# Mutating a nanobody against 5-hydroxyisourate hydrolase

Target, 5-hydroxyisourate hydrolase: MTKSFIALSSLFIASATFAQTNPLSVHVLNLETGLPSSQVEVVLEKNTNNQWVKLNQQVTDSNGRITALYPENKKLEQGVYKVTFKTEEWFKKNKQQTFFSEVPVIFKVDGSVNHYHIPLLLSPYGYSTYRGN

Starting nanobody: QVQLVESGGGLVQPGGSLRLSCAASGFTFSKYLMTWVRQAPGKGPEWIATILASGTLLYDDSTKGRFTISRDNAKNTLYLQMTSLKPEDTALYYCAKLNDSYDDDGEESSDYRGPGTQVTVSS

Predicted complex (target, then binder):
Amino acid sequence: MTKSFIALSSLFIASATFAQTNPLSVHVLNLETGLPSSQVEVVLEKNTNNQWVKLNQQVTDSNGRITALYPENKKLEQGVYKVTFKTEEWFKKNKQQTFFSEVPVIFKVDGSVNHYHIPLLLSPYGYSTYRGN
Amino acid sequence: QVQLVESGGGLVQPGGSLRLSCAASGFTFSKYLMTWVRQAPGKGPEWIATILASGTLLYDDSTKGRFTISRDNAKNTLYLQMTSLKPEDTALYYCAKLNDSYDDDGEESSDYRGPGTQVTVSS
């Protein structure tokens, strides 16, 4: 039965997705160099009763990524989140001036997708961000 | 191996136009965002424009309206059309390959920018 082969293929596809279980990732790309920005500090907060409650804090890896920013033992909850990129501290390590003291990105989790990726395209005097794939 | 090779630079008078090309090989071109950056002598690098894999265009305000980024995925080529050139546009122009997806395919930590092409605007 052709459906049986599709089910086996689906099983293998599901196995291939085991590596992307964390629901929140970020990526910092340095527009000036065309390279990732390693060691950018990032703070995750959730708005709870009109207060920002810190959930996690990590630094970007050698590829400019945090692949597992959401707490590992928690299910992604709907709500309003803030990811703050500590970009000025990063530019200071590179002996550069910047306009922004930090870059906060506030976004909604509404349950429509199971993974959120937030790239930050960063320069000293500008940035762009959007919901990535 | 990933290669990016810029071309189309040269000497041009103020008010002139140039079209820069960036030929790409060694990766699936359509998957990645592509960026133009320039660097004038004695200055830090300056971002110009980015085109996402989706086709979305991002520009720095200083060159918006004069410079246009585009890509041809069938030819694995990135372009920068420059018009109304000014002496302050004199710089070495680079293209760069960036991965903005959450999937790490192992190529992000390499220096994936070309050697650049010189643009000189002189009156």
């Amino acid at each position: 039965m052709t459906k049986s082969f599709i089910a086996l293929s689906s099983l293998f596809i599901a196995s291939a997705t085991f590596a992307q279980t964390n629901p929140l990732s970020v990526h910092v790309l340095n527009l000036e160099t065309g390279l990732p920005s390693s060691q950018v500090e990032v703070v995750l907060e959730k708005n709870t009763n009109n207060q920002w409650v810190k959930l996690n804090q990590q630094v970007t890896d050698s590829n400019g990524r945090i692949t597992a920013l959401y707490p590992e033992n928690k299910k992604l909850e709907q709500g309003v989140y803030k990811v703050t990129f500590k970009t000025e501290e990063w530019f200071k390590k590179n002996k550069q001036q910047t306009f922004f003291s930090e870059v906060p990105v506030i976004f909604k989790v509404d349950g429509s997708v199971n993974h959120y990726h937030i790239p930050l395209l960063l320069s000293p005097y500008g940035y762009s961000t959007y919901r990535g794939n | 191996q990933v290669q990016l090779v810029e071309s189309g630079g040269g000497l041009v008078q103020p008010g002139g136009s140039l079209r820069l090309s960036c030929a790409a090989s060694g990766f699936t071109f359509s998957k990645y965002l592509m960026t133009w950056v320039r660097q004038a002598p004695g200055k830090g690098p300056e971002w110009i424009a980015t085109i996402l894999a989706s086709g979305t265009l991002l520009y720095d305000d200083s060159t918006k309206g004069r410079f246009t980024i585009s890509r041809d995925n069938a030819k694995n080529t990135l372009y920068l059309q420059m018009t109304s050139l000014k002496p302050e546009d004199t710089a070495l122009y680079y293209c760069a390959k960036l991965n903005d997806s959450y999937d790490d395919d192992g190529e992000e930590s390499s220096d994936y920018r070309g050697p650049g092409t010189q643009v000189t605007v002189s009156s």

All structures and outcomes here were computed rather than measured, and real binding may differ. Numbering is sequential along each chain, not by an antibody scheme.

The site spanned several target strands and adjoining loops. In the binder's CDR3, L98 lay against target L29 and G34, while the backbone from N99 to Y102 hydrogen-bonded to target H27, R65, H117 and N133. Binder D104 hydrogen-bonded to target N63, and binder E108 formed a salt bridge with target R65. CDR2 residue L52 met target Y130, and framework residues V37, P45 and W47 covered the target loop at L31 and E32. This design was the first incumbent, the best so far, on which the next variant was built.

## 1. Y112->K

With Y112->K in CDR3, the target was predicted to be engaged about as well as by the incumbent. The tyrosine had only grazed target L35, and the lysine found no lasting partner, although binder D111 gained contact with target P36. The ring apparently contributed little. The mutation was not kept.

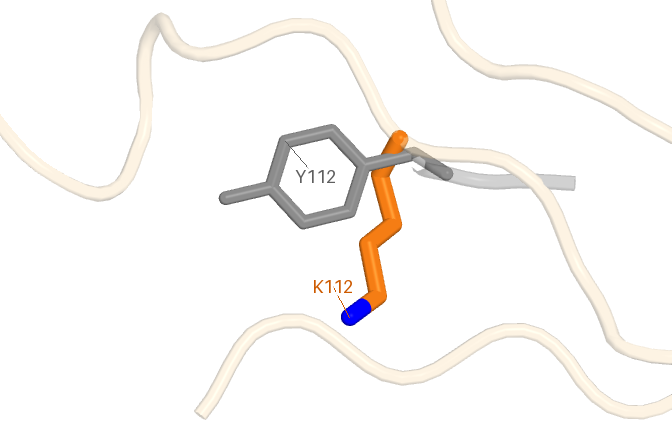
Y112->K, with the old side chain gray and the new one orange; target residues, blue in close-ups, are too distant to be drawn here. In every panel, a dashed line is a polar contact in that particular model; the discussion ignores those that don't recur across predictions.

## 2. L52->V, L58->Y and D103->W

Relative to the incumbent, L52->V and L58->Y in CDR2 with D103->W in CDR3 seemed to disfavor the modelled complex. Binder L52 had rested on target Y130, while L58 had skimmed target L121 and S128, and D103 had skimmed target R65. The variant could not be placed reliably, so the cost of shortening one side chain could not be separated from that of enlarging the others.

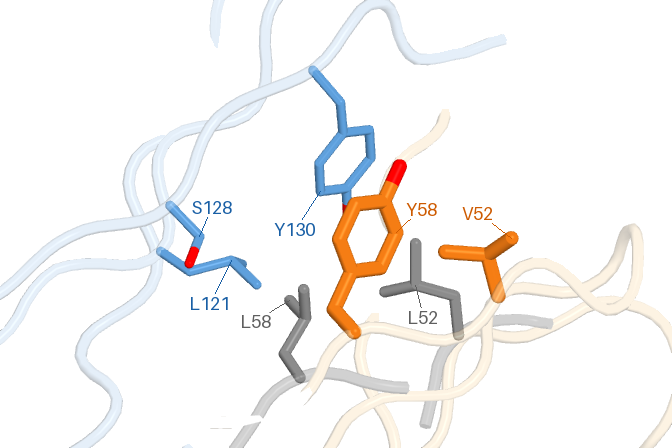
L58->Y and L52->V with target L121, S128 and Y130.

## 3. L33->Y

In a word, the prediction for L33->Y in CDR1 was worse, and by a wide margin. The leucine had made only glancing contact with target L29, yet with tyrosine no dependable binding mode emerged. There may have been too little room for a larger, rigid ring with a polar tip.

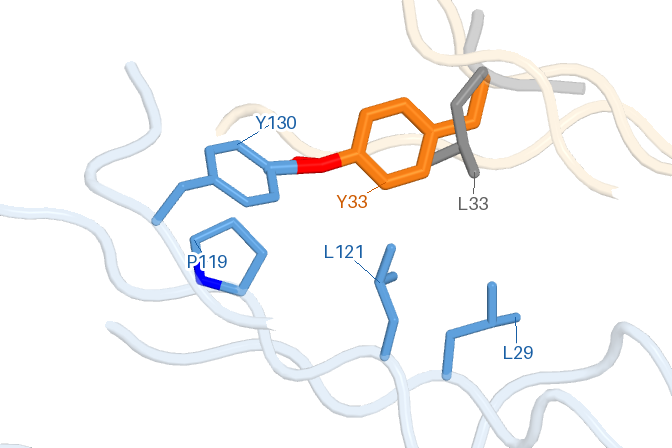
L33->Y with target L29, P119, L121 and Y130.

## 4. S110->F

When S110->F was introduced in CDR3, the predicted complex was weaker. The serine had no persistent target contact, and the variant's placement was uncertain, so the contacts did not explain the loss.

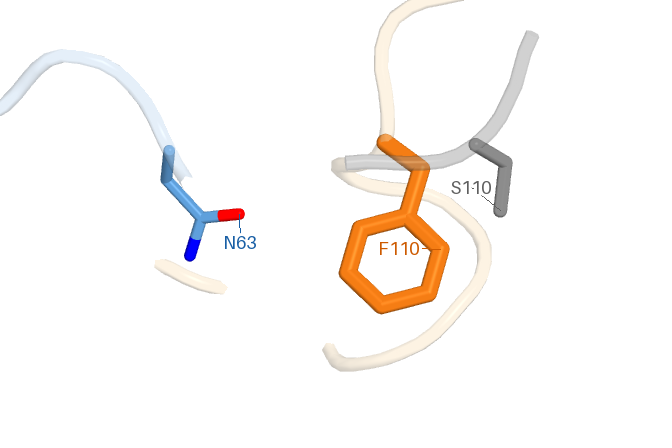
S110->F near target N63, with the variant laid onto the earlier design's pose.

## 5. L98->F, N99->S and S110->R

With L98->F, N99->S and S110->R in CDR3, predicted engagement was about equal to the incumbent's. F98 kept target L29 and traded G34 for H27 and L121. S99 retained the backbone hydrogen bond to target H27 and also bonded to R65, while R110 found no regular partner.

Elsewhere, the bonds from the binder's Y102 backbone to target R65 and from binder D104 to target N63 disappeared. Gains and losses may have cancelled, and the set was not carried forward.

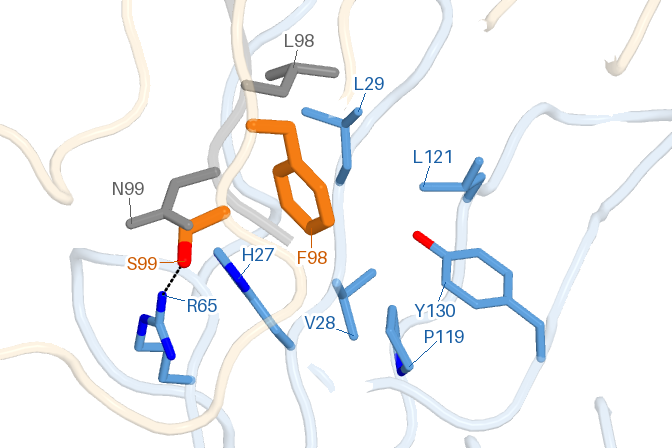
L98->F and N99->S with target residues including H27, L29, R65 and L121.

## 6. L52->N, S101->L and Y102->L

Compared with the incumbent, L52->N in CDR2 with S101->L and Y102->L in CDR3 was predicted to strongly disfavor complex formation. Binder L52 had covered target Y130, and the S101 backbone had bonded to target R65. Binder Y102 had lain against target Q20, H115 and H117, with backbone bonds to R65, H117 and N133.

No trustworthy arrangement was found for the variant. Losing the aromatic ring or the nonpolar cover for target Y130 could have mattered, but neither was isolated.

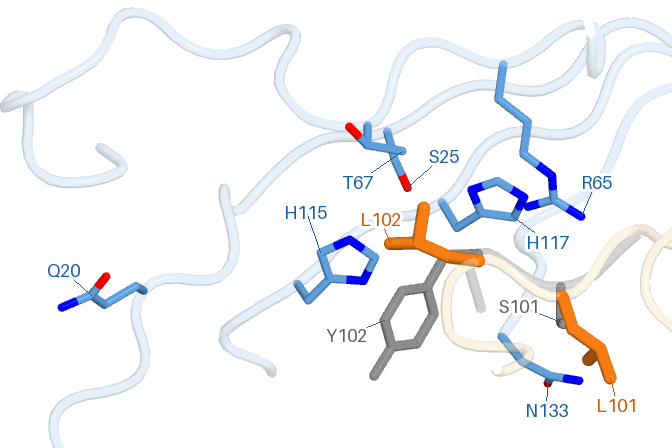
Y102->L and S101->L with target residues including Q20, R65, H115, H117 and N133.

## 7. D100->K

Put briefly, the computed result for D100->K in CDR3 was much worse. The aspartate had hydrogen-bonded to target Y130, sat against P119 and bonded through its backbone to H117. The variant had no well-defined position on the target. Lysine is longer, oppositely charged and cannot accept a hydrogen bond at its charged tip, so the site probably favored a short acceptor.

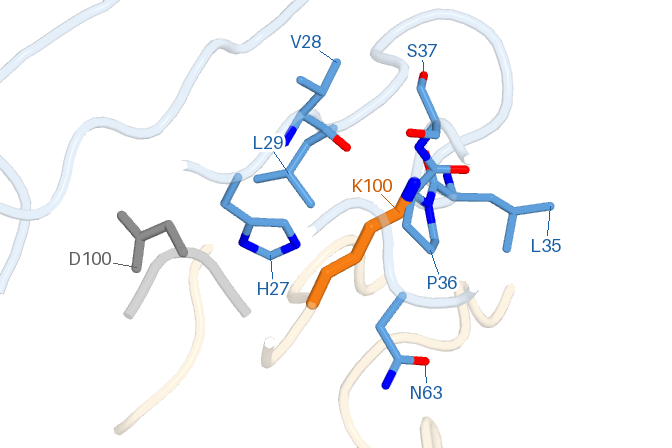
D100->K laid onto the earlier design's pose, with target residues including H27, L29, L35, P36 and N63.

## 8. S101->N

When S101->N was introduced in CDR3, the modelled complex was essentially no different in strength. The hydrogen bond to target R65 survived, plausibly because it came from the backbone. Binder D111 gained contact with target P36 and binder R113 bonded to the backbone of target T33, while binder D104 lost its bond to target N63. The incumbent stayed.

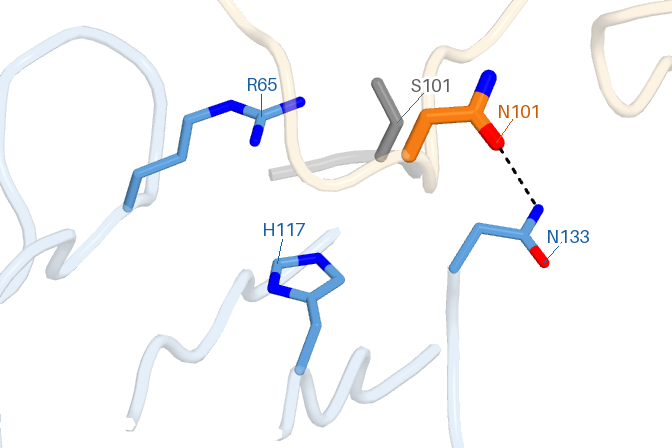
S101->N with target R65, H117 and N133.

## 9. N99->V

With N99->V in CDR3, the target was predicted to be engaged less well than by the incumbent. The asparagine's backbone had bonded to target H27 and R65, whereas the valine variant could not be positioned with confidence. Serine had preserved bonds to both in variant 5, alongside other mutations. Valine, nonpolar and branched near the backbone, may have suited the loop's shape less well than either.

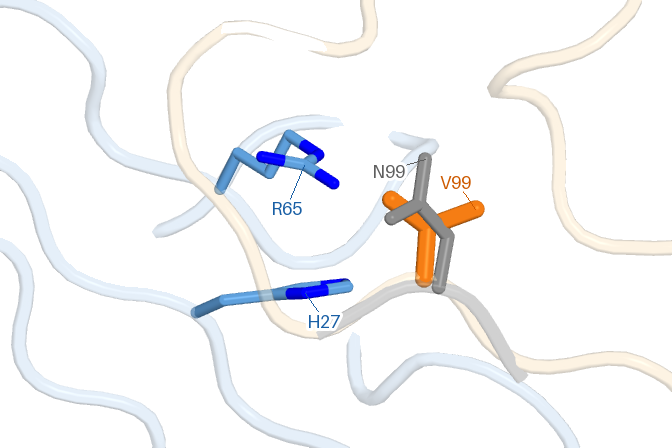
N99->V with target H27 and R65.

## 10. L98->F

Relative to the incumbent, L98->F alone seemed to favor complex formation in the model. Leucine had touched target L29 and G34, while phenylalanine spread across H27, V28, L29 and L121. Its broad, flat ring probably covered these strand residues more fully.

Binder D111 gained target P36 and binder R113 bonded to the target T33 backbone, while the Y102 backbone and D104 lost their bonds to target R65 and N63. Most of these shifts had also occurred in variant 8 without benefit, pointing to the ring itself. This variant became the incumbent.

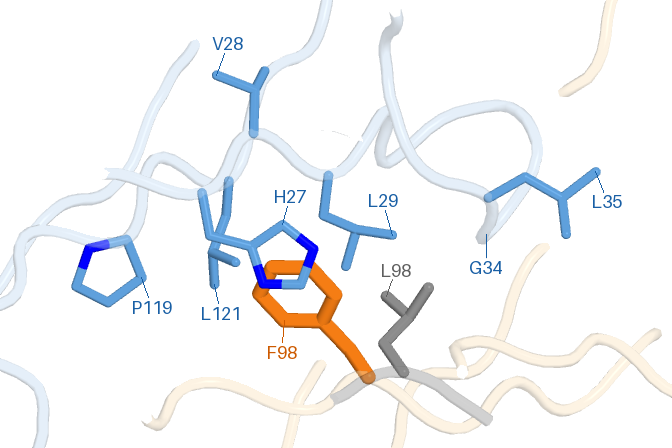
L98->F with target residues including H27, V28, L29, G34 and L121.

## 11. F98->Y

One word for the predicted effect of F98->Y would be worse. Of phenylalanine's contacts with target H27, V28, L29 and L121, tyrosine kept only L29. A hydroxyl is costly to bury without a partner, and it may have displaced the ring from this largely nonpolar patch.

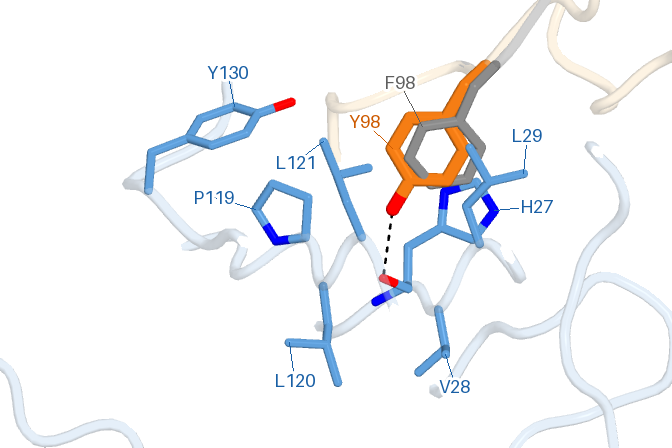
F98->Y with target residues including H27, V28, L29, P119 and L121.

## 12. F98->E

When F98->E was introduced, the complex was predicted to be far weaker. The ring spanning target H27, V28, L29 and L121 was gone, and no convincing docking remained. A carboxylate prefers water and was probably a poor match for the target's valine and leucines.

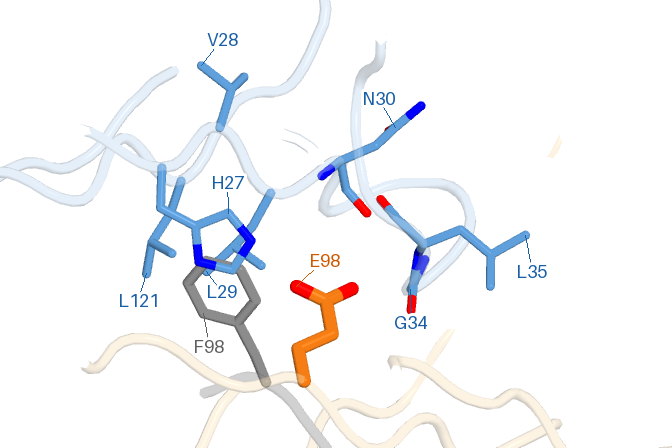
F98->E with target residues including H27, V28, L29 and L121.

## 13. Y102->F

With Y102->F in CDR3, the target was expected to be engaged about as well as by the incumbent. The ring kept target H117 but exchanged H115 and N133 for T21 and S25, and the backbone bond to target N133 was lost. The hydroxyl seemed dispensable, perhaps because the ring found alternative packing. Y102 was retained.

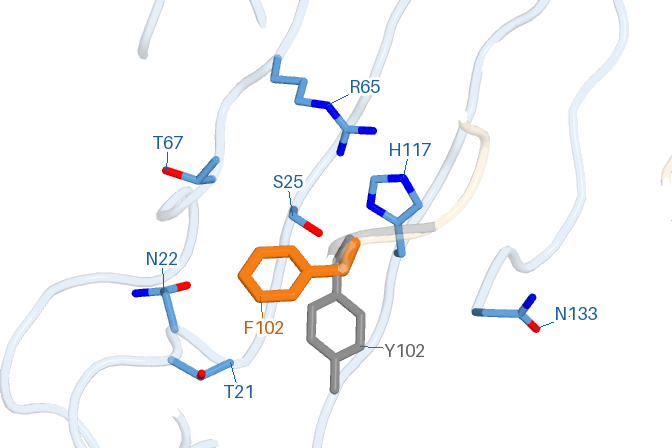
Y102->F with target residues including T21, S25, H117 and N133.

## 14. L58->A

Against the incumbent, L58->A in CDR2 appeared to greatly disfavor the computed complex. Leucine had only brushed target L121 and S128, yet the alanine variant had no reliable placement. Such light contacts did not explain so large a loss. The leucine may have shielded the interface edge or supported neighboring binder residues.

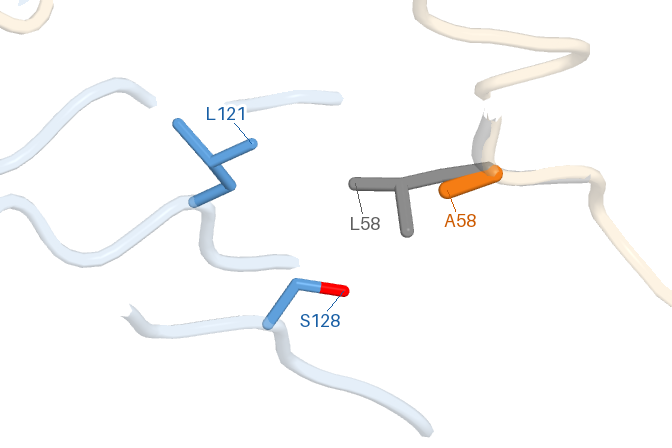
L58->A laid onto the earlier design's pose, with target L121 and S128.

## 15. T56->F, D105->S and G106->D

Summed up in a word, the prediction for T56->F in CDR2 with D105->S and G106->D in CDR3 was better. None of these positions held a stable target contact before or after, but binder D104 now lay against target R65. Replacing a flexible glycine and moving a negative charge may have reshaped CDR3, although no single mutation could be credited. All three entered the incumbent.

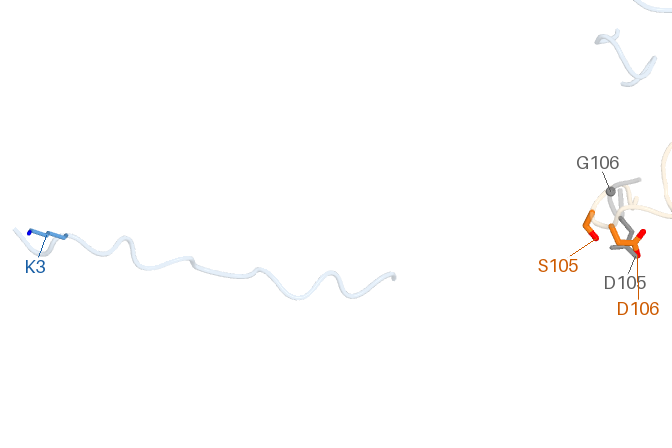
D105->S and G106->D with target K3.

## 16. L58->Q

Once L58->Q was introduced, the modelled complex was much weaker. This was despite a hydrogen bond from glutamine to target S128, replacing leucine's faint contacts with L121 and S128, and new packing of binder F98 against target P119. The bond may not have repaid the cost of taking an amide out of water. Together with the alanine result, this suggested a need for nonpolar bulk.

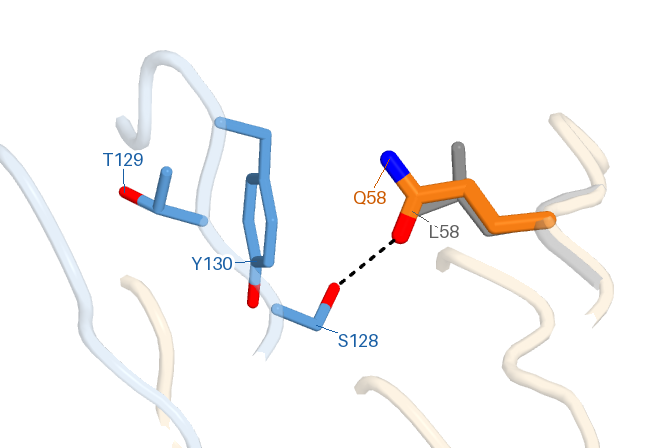
L58->Q with target S128, T129 and Y130, the old binder laid onto the new pose.

## 17. S110->Q

With S110->Q in CDR3, the target was predicted to be engaged better than by the incumbent. Neither residue touched the target consistently, so the contacts left the gain unexplained. Phenylalanine had fared worse here and arginine had appeared only in a neutral combination, so a flexible polar side chain may have suited the loop. The mutation was carried forward.

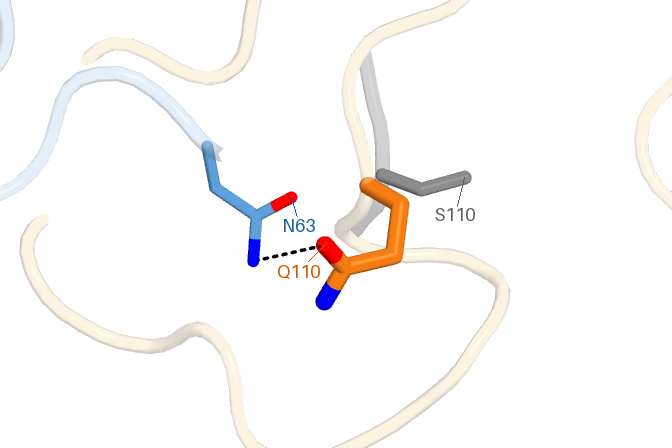
S110->Q near target N63.

## 18. F98->L

Relative to the incumbent, the reversion F98->L was predicted to sharply disfavor complex formation. Leucine returned to target L29 and G34, giving up H27, V28 and L121. Binder V37 and P45 also lost target T33, and binder D111 lost its hydrogen bond to target H27. The ring thus appeared to help seat the surrounding interface, and F98 stayed.

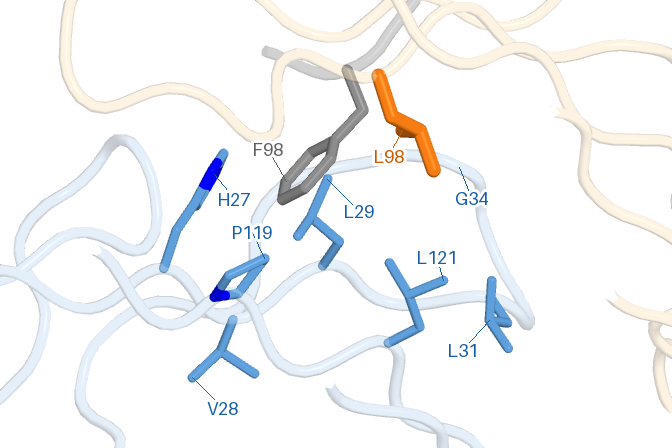
F98->L with target residues including H27, V28, L29, G34 and L121.

## The final design and what the target favors

Variant 17 was the best overall, carrying T56->F, L98->F, D105->S, G106->D and S110->Q. It was predicted to bind far better than the starting nanobody, with a confidently modelled interface.

Final nanobody: QVQLVESGGGLVQPGGSLRLSCAASGFTFSKYLMTWVRQAPGKGPEWIATILASGFLLYDDSTKGRFTISRDNAKNTLYLQMTSLKPEDTALYYCAKFNDSYDDSDEESQDYRGPGTQVTVSS

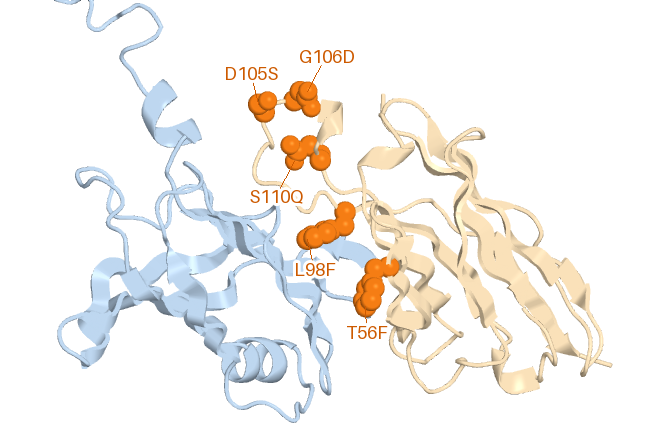
The final complex, with the target pale blue, the binder pale orange and side chains that differ from the start as orange spheres.

The predictions favor an interface centered on CDR3. Binder position 98 does best with phenylalanine, covering target H27, V28, L29 and L121. The binder backbone at 99, 101 and 102 supplies hydrogen bonds to target H27, R65, H117 and N133. That stretch appears suited to small polar side chains at 99 and 101, aspartate at 100 facing target Y130, and an aromatic ring at 102 beside target H117.

Around this core, framework V37, P45, W47 and R113 meet the target's L31 to L35 segment, and binder D111 meets target H27 and P36, though none of these was varied. The predictions also favor leucine at binder 33 and 58, glutamine at 110, and F56, S105 and D106 as a set.

They argue against leucine, tyrosine or glutamate at binder 98, valine at 99, lysine at 100, tyrosine at 33 and phenylalanine at 110. They also disfavor alanine or glutamine at 58, where light contact with the target did not mean freedom to mutate.